Biochemist: A phenylalanine on a helix stands out among the mostly polar residues of this site on thiosulfate sulfurtransferase from Thorsellia. The binder is a nanobody, numbered sequentially along its chain.

The target sequence is MTQEFKAIGIEEARKLIEEGAVLLDIRDIQTYQMIRHANALHLTNDSVSHYLTTLEFESPILIVCYHGHSSQNVAQFFAESGFSAVFSVNGGMTAWAQLFPDDCIEGSL

The starting nanobody is EVQLVESGGGVVQPGGSLRLSCVASRITSPIFMMAWYRQTPGNQRDWLATILLNGRTDYADSVKGRFTVSRDNAKNTVYLQMNSLRPEDTALYYCRDDLEGYWGQGTLVTVSS

Structural biologist: That is target Phe77, near Asn73, Val74, Gln76 and Glu80. The nanobody's CDR2 covers this patch, CDR1 reaches across to target Asn45 and Asp46, and CDR3 also meets Asn45. Every structure and outcome here is computed, and none is measured.

Biochemist: Edits are always to the binder, and the parent is the best design so far. What does Phe32 to Trp do in CDR1?

Structural biologist: Phe32 rests on target Val48, Val74 and Phe77, with a backbone hydrogen bond to Asn45. The candidate underperforms badly in silico. Trp keeps those contacts, so they don't explain the drop; its larger ring may fit poorly.

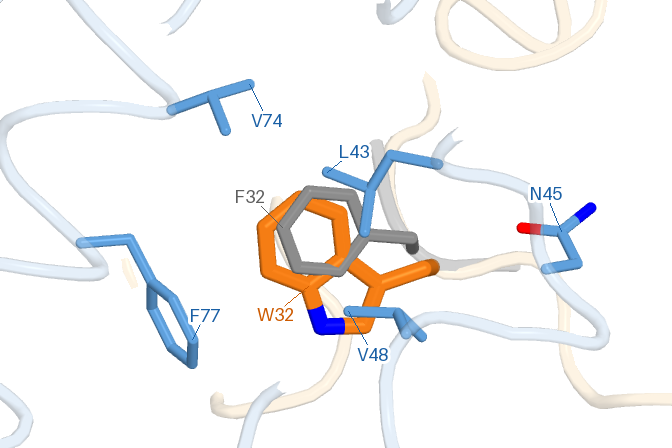
Binder Phe32 to Trp near target Asn45, Val48, Val74 and Phe77, with the old side chain gray, the new one orange and target residues blue. The close-ups each come from a single predicted structure, whose polar contacts are dashed; the text counts only contacts that most of the models share.

Biochemist: And Asp58 to Tyr, in CDR2?

Structural biologist: Asp58 only grazes target Asn73. In silico, this underperforms by a wide margin. Tyr brushes Asn73 and Gln76, and although binder Glu100 gains a hydrogen bond to target Asn45, binder Arg56 leaves Gln76. The ring may disturb that arginine.

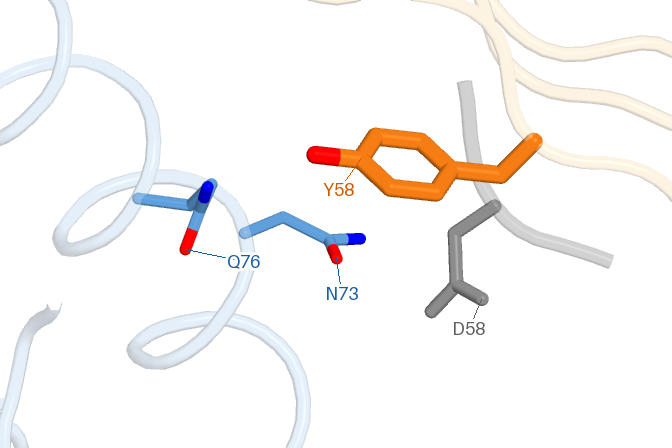
Binder Asp58 to Tyr, with target Asn73 and Gln76.

Biochemist: What about Leu52 to Phe, also in CDR2?

Structural biologist: Leu52 lies against target Asn73, Val74 and Phe77. The candidate underperforms in silico. Binder Glu100 again gains that hydrogen bond, but Phe loses Val74, perhaps because a rigid ring cannot settle as closely.

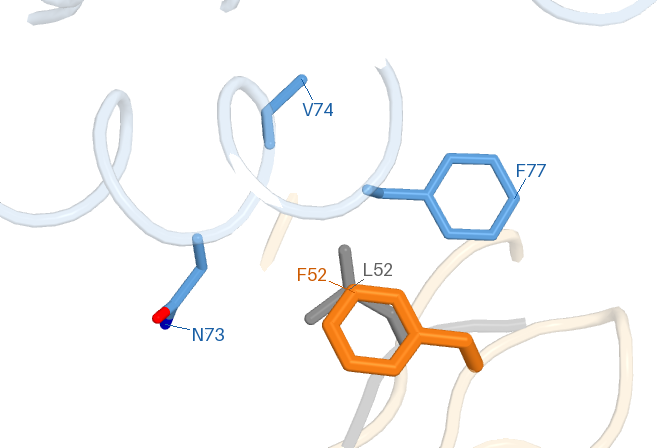
Binder Leu52 to Phe, with target Asn73, Val74 and Phe77.

Biochemist: Suppose Ile31 to Leu comes with Asn54 to Ser.

Structural biologist: Ile31, in CDR1, skims target Asn45, while Asn54, in CDR2, leans on Phe77. Together the edits underperform in silico. Both positions keep their contacts, but binder Thr28 loses its hydrogen bond to target Asp46. That may be the cost, though neither edit can be singled out.

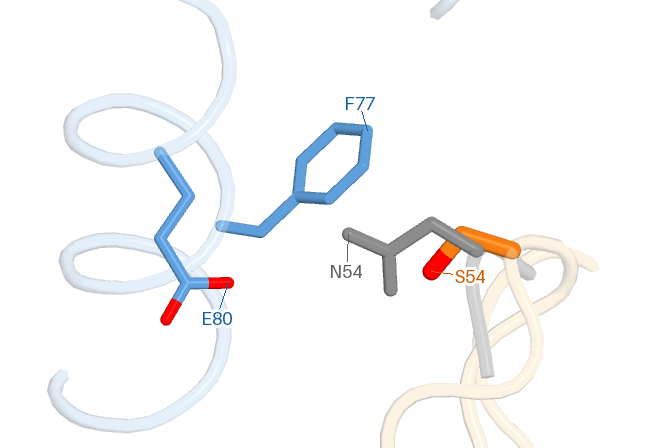
Binder Asn54 to Ser, with target Phe77 and Glu80.

Biochemist: How does Ser29 to Trp fare in CDR1?

Structural biologist: Ser29 touches target Asn45 and Asp46 and hydrogen-bonds to the latter. The candidate heavily underperforms in silico. Trp retains only Asn45, suggesting that a small hydroxyl suits the aspartate better than a bulky ring.

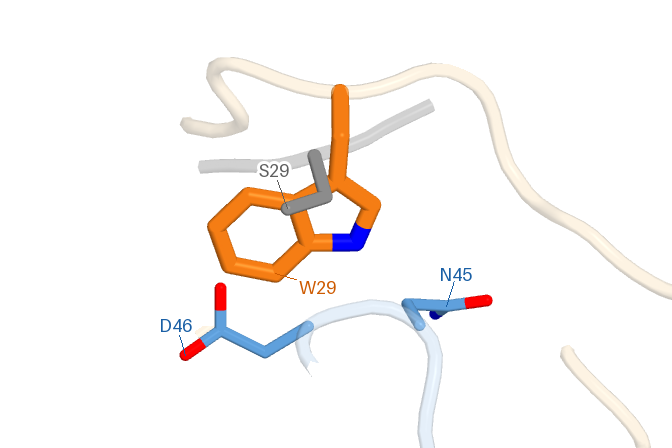
Binder Ser29 to Trp, with target Asn45 and Asp46.

Biochemist: And Asn54 to Phe?

Structural biologist: Asn54 sits on target Phe77. This one underperforms severely in silico. No reliable binding pose emerges, so I can only guess that a ring is too large for this edge of the site.

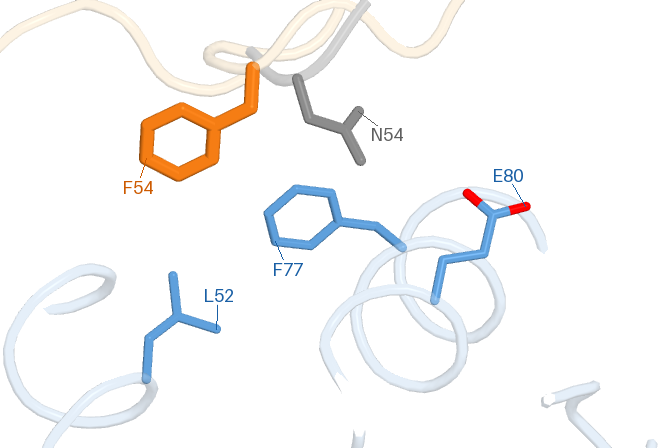
Binder Asn54 to Phe, with target Leu52, Phe77 and Glu80.

Biochemist: What happens with Phe32 to Leu?

Structural biologist: Phe32 covers target Val48, Val74 and Phe77. The candidate outperforms in silico and becomes the parent. Leu gives up Val48 but keeps the rest, including the backbone bond to Asn45. Binder Asn54 and Glu100 gain hydrogen bonds to target Glu80 and Asn45, respectively. A smaller hydrophobic residue probably lets the surrounding loops seat better.

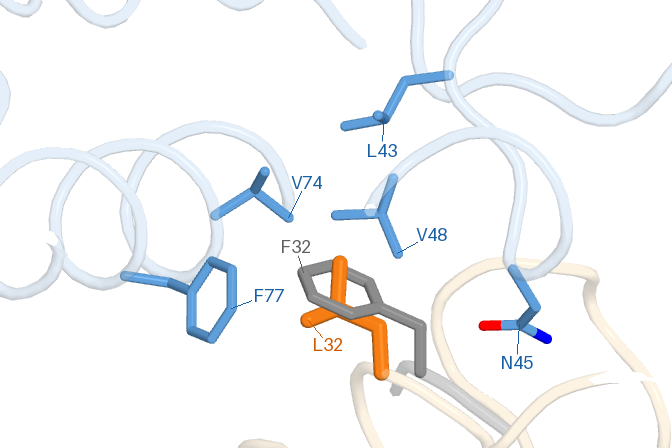
Binder Phe32 to Leu, with target Asn45, Val48, Val74 and Phe77.

Biochemist: What about Leu52 to Met together with Gly101 to Ala?

Structural biologist: In this parent Leu52 contacts just target Phe77, and Gly101, in CDR3, has no steady partner. The pair outperforms in silico, and both edits carry forward. Met spans target Asn73, Val74 and Phe77, while Ala meets Asp28. A flexible chain and an added methyl could each improve packing, so the credit stays unassigned.

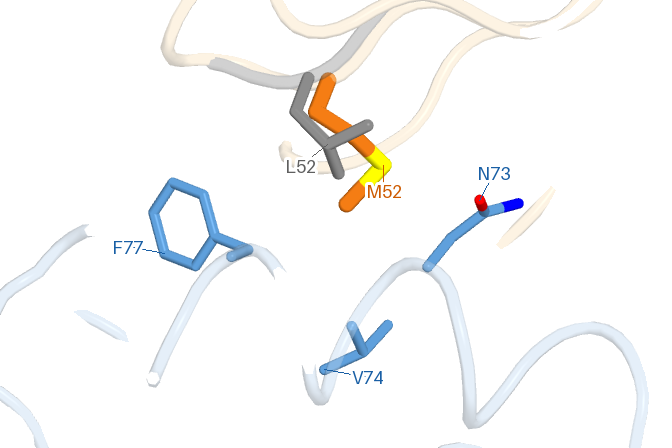
Binder Leu52 to Met, with target Asn73, Val74 and Phe77.

Biochemist: And Met52 to Tyr?

Structural biologist: Met52 lies across target Asn73, Val74 and Phe77. In silico, the candidate greatly underperforms. Tyr holds only Phe77. Binder Leu53 gains Phe77 too, but Ser29 stops packing against target Asn45 and Leu32 leaves Val74. The ring seems to wedge the surfaces apart.

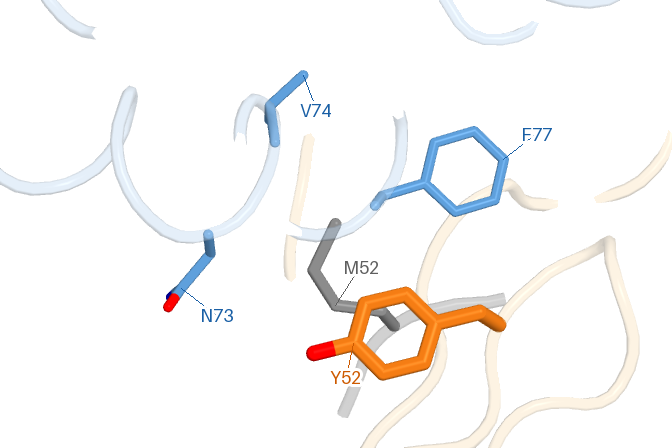
Binder Met52 to Tyr, with target Asn73, Val74 and Phe77.

Biochemist: In CDR3, what does Leu99 to Tyr do?

Structural biologist: Leu99 nestles against target Ile26, Thr44 and Asn45. The edit underperforms drastically in silico. The complex has no dependable pose, possibly because this recess cannot take a long aromatic side chain.

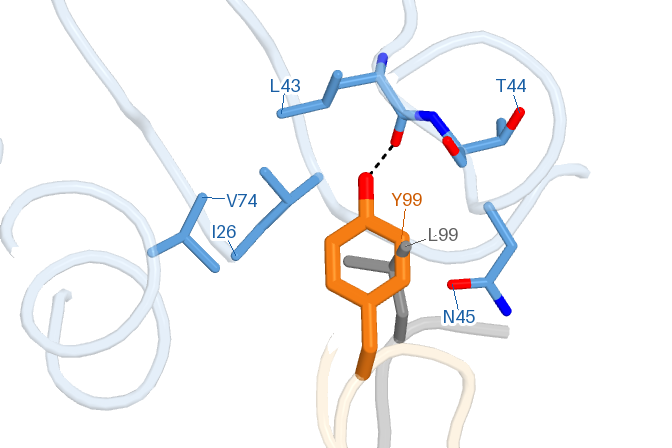
Binder Leu99 to Tyr, with target Ile26, Thr44 and Asn45.

Biochemist: How about Leu53 to His, in CDR2?

Structural biologist: Leu53 makes glancing contact with target Phe77. The candidate roughly matches the parent in silico, and the parent stays. His finds no steady partner, so this position probably contributes little.

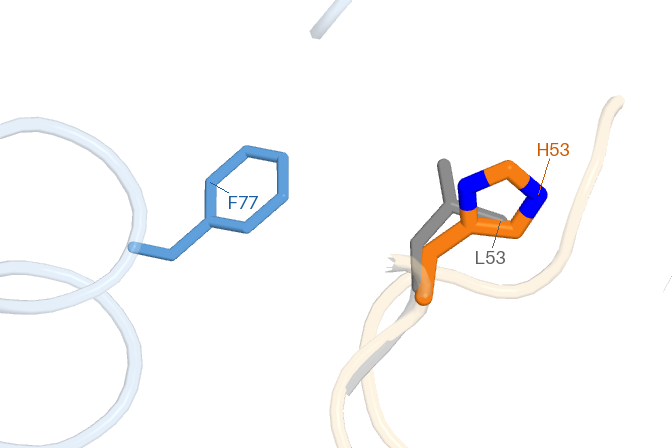
Binder Leu53 to His, with target Phe77.

Biochemist: And Met52 to Thr combined with Asp58 to Tyr?

Structural biologist: Met52 covers target Asn73, Val74 and Phe77, and Asp58 brushes Asn73. The combination underperforms sharply in silico. Its pose is too uncertain to read. Thr may be too short, but Tyr58 is costly by itself in the starting design, so Thr cannot be judged separately.

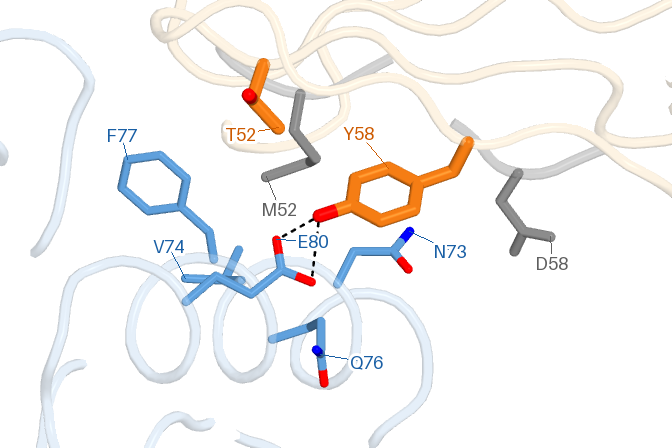
Binder Met52 to Thr and Asp58 to Tyr, with target Asn73, Val74, Phe77 and Glu80.

Biochemist: What of Ile31 to Pro with Met52 to Leu?

Structural biologist: Ile31 grazes target Asn45, and Met52 has the same helical patch. In silico the candidate is about level with the parent, which is retained. Pro still grazes Asn45, Leu52 misses Val74, and binder Leu32 picks up target Val48. Methionine therefore looks dispensable, at least alongside Pro31.

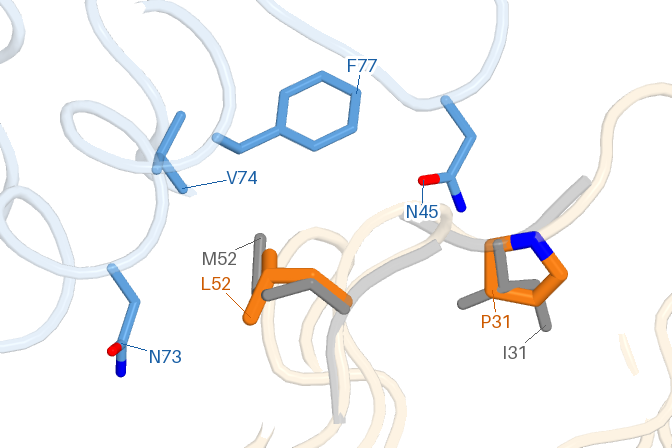
Binder Met52 to Leu and Ile31 to Pro, with target Asn45, Asn73, Val74 and Phe77.

Biochemist: Take Ser29 to Ala with Glu100 to His.

Structural biologist: Ser29 hydrogen-bonds to target Asp46, while Glu100, in CDR3, rests on Asn45 and bonds to its backbone. This pair underperforms in silico. Ala stays in contact but loses the bond; His touches Thr44 and Asn45, bonding to the latter. Binder Met33 shifts from target Val74 to Asn73, and Leu99 leaves Asn45. Either the missing hydroxyl or the new ring could be responsible.

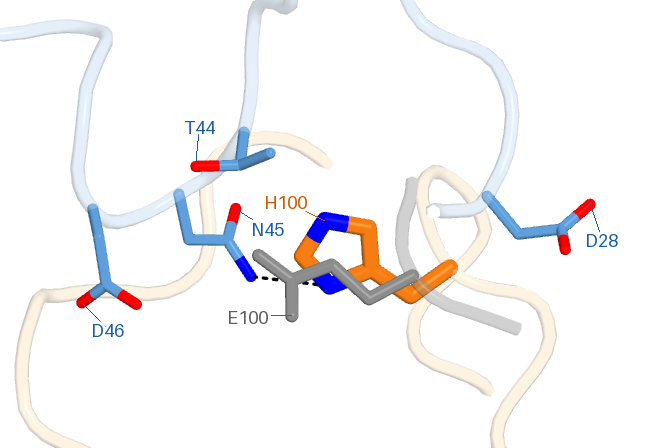
Binder Glu100 to His, with target Asp28, Thr44, Asn45 and Asp46.

Biochemist: What does Ile31 to Gln do?

Structural biologist: Ile31 is only lightly against target Asn45. Performance in silico is essentially unchanged, so the parent stands. Gln makes the same faint contact, and binder Leu32 gains target Val48. This fringe position apparently tolerates a polar residue.

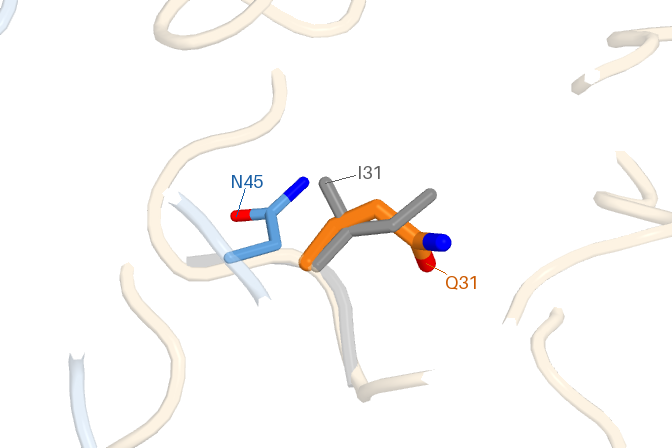
Binder Ile31 to Gln, with target Asn45.

Biochemist: And Ile31 to Leu with Met33 to Leu, both in CDR1?

Structural biologist: Ile31 skims target Asn45, and Met33 presses on Ser70 and Val74. The candidate underperforms by a long way in silico. Leu31 packs against Asn45, but Leu33 loses Val74 and merely brushes Ser70 and Asn73. Methionine's reach may matter, though Leu31 appears in another underperforming pair and could contribute.

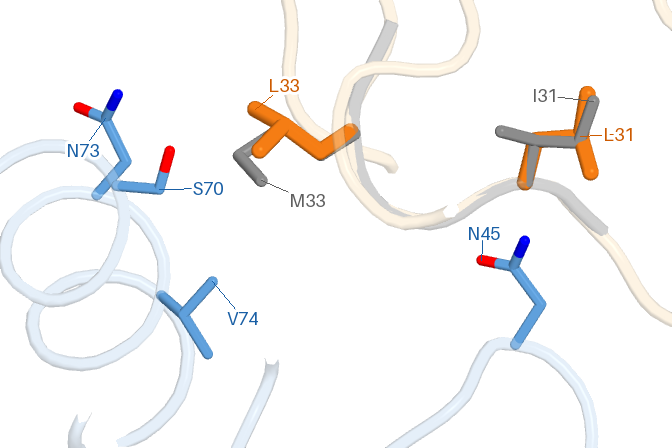
Binder Met33 to Leu and Ile31 to Leu, with target Asn45, Ser70, Asn73 and Val74.

Biochemist: What about Glu100 to Ser?

Structural biologist: Glu100 lies on target Asn45 and bonds to its backbone. The candidate outperforms in silico and becomes the parent. Ser gives up those contacts and just grazes target Asp28, so contacts don't explain the gain. Removing a negative charge near target Asp28 and Asp46, without adding bulk, may help.

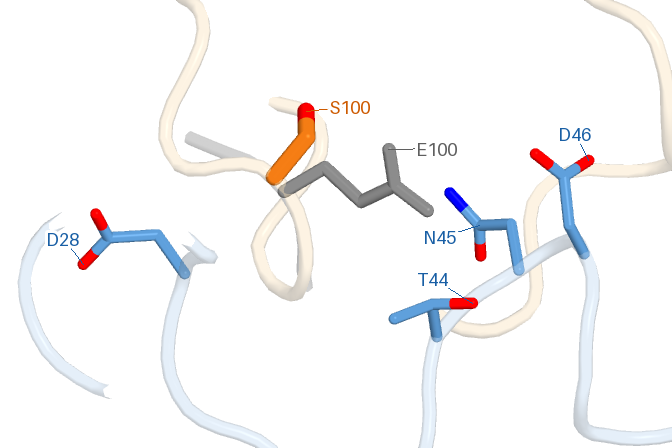
Binder Glu100 to Ser, with target Asp28, Thr44, Asn45 and Asp46.

Biochemist: Which design is best overall?

Structural biologist: That one, carrying Phe32 to Leu, Leu52 to Met, Glu100 to Ser and Gly101 to Ala. It far outperforms the start in silico, with a confidently predicted interface.

Its sequence is EVQLVESGGGVVQPGGSLRLSCVASRITSPILMMAWYRQTPGNQRDWLATIMLNGRTDYADSVKGRFTVSRDNAKNTVYLQMNSLRPEDTALYYCRDDLSAYWGQGTLVTVSS

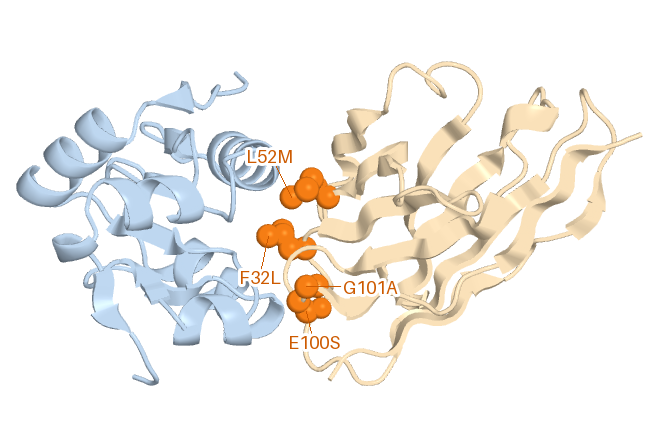
The final complex, with the target pale blue, the binder pale orange and side chains that differ from the start as orange spheres.

Biochemist: So what does this target want from a binder?

Structural biologist: The predictions favor nonaromatic hydrophobic side chains over target Val74 and Phe77: leucine at binder position 32, methionine or perhaps leucine at 52, and probably methionine at 33. Binder Leu99 suits the spot beside target Thr44 and Asn45.

Around that core, the models retain polar partners. Binder Thr28 and Ser29 hydrogen-bond to target Asp46, while binder Asp97 and the backbone of Leu32 bond to target Asn45. Target Glu80 takes a hydrogen bond from binder Asn54 and a salt bridge from Arg56. Near target Asp28, small neutral residues look preferable at binder positions 100 and 101, while 31 and 53 allow some variety.

Above all, the predictions argue against adding bulky aromatic rings at binder positions 29, 32, 52, 54, 58 and 99, even with the target's own phenylalanine close to several of them.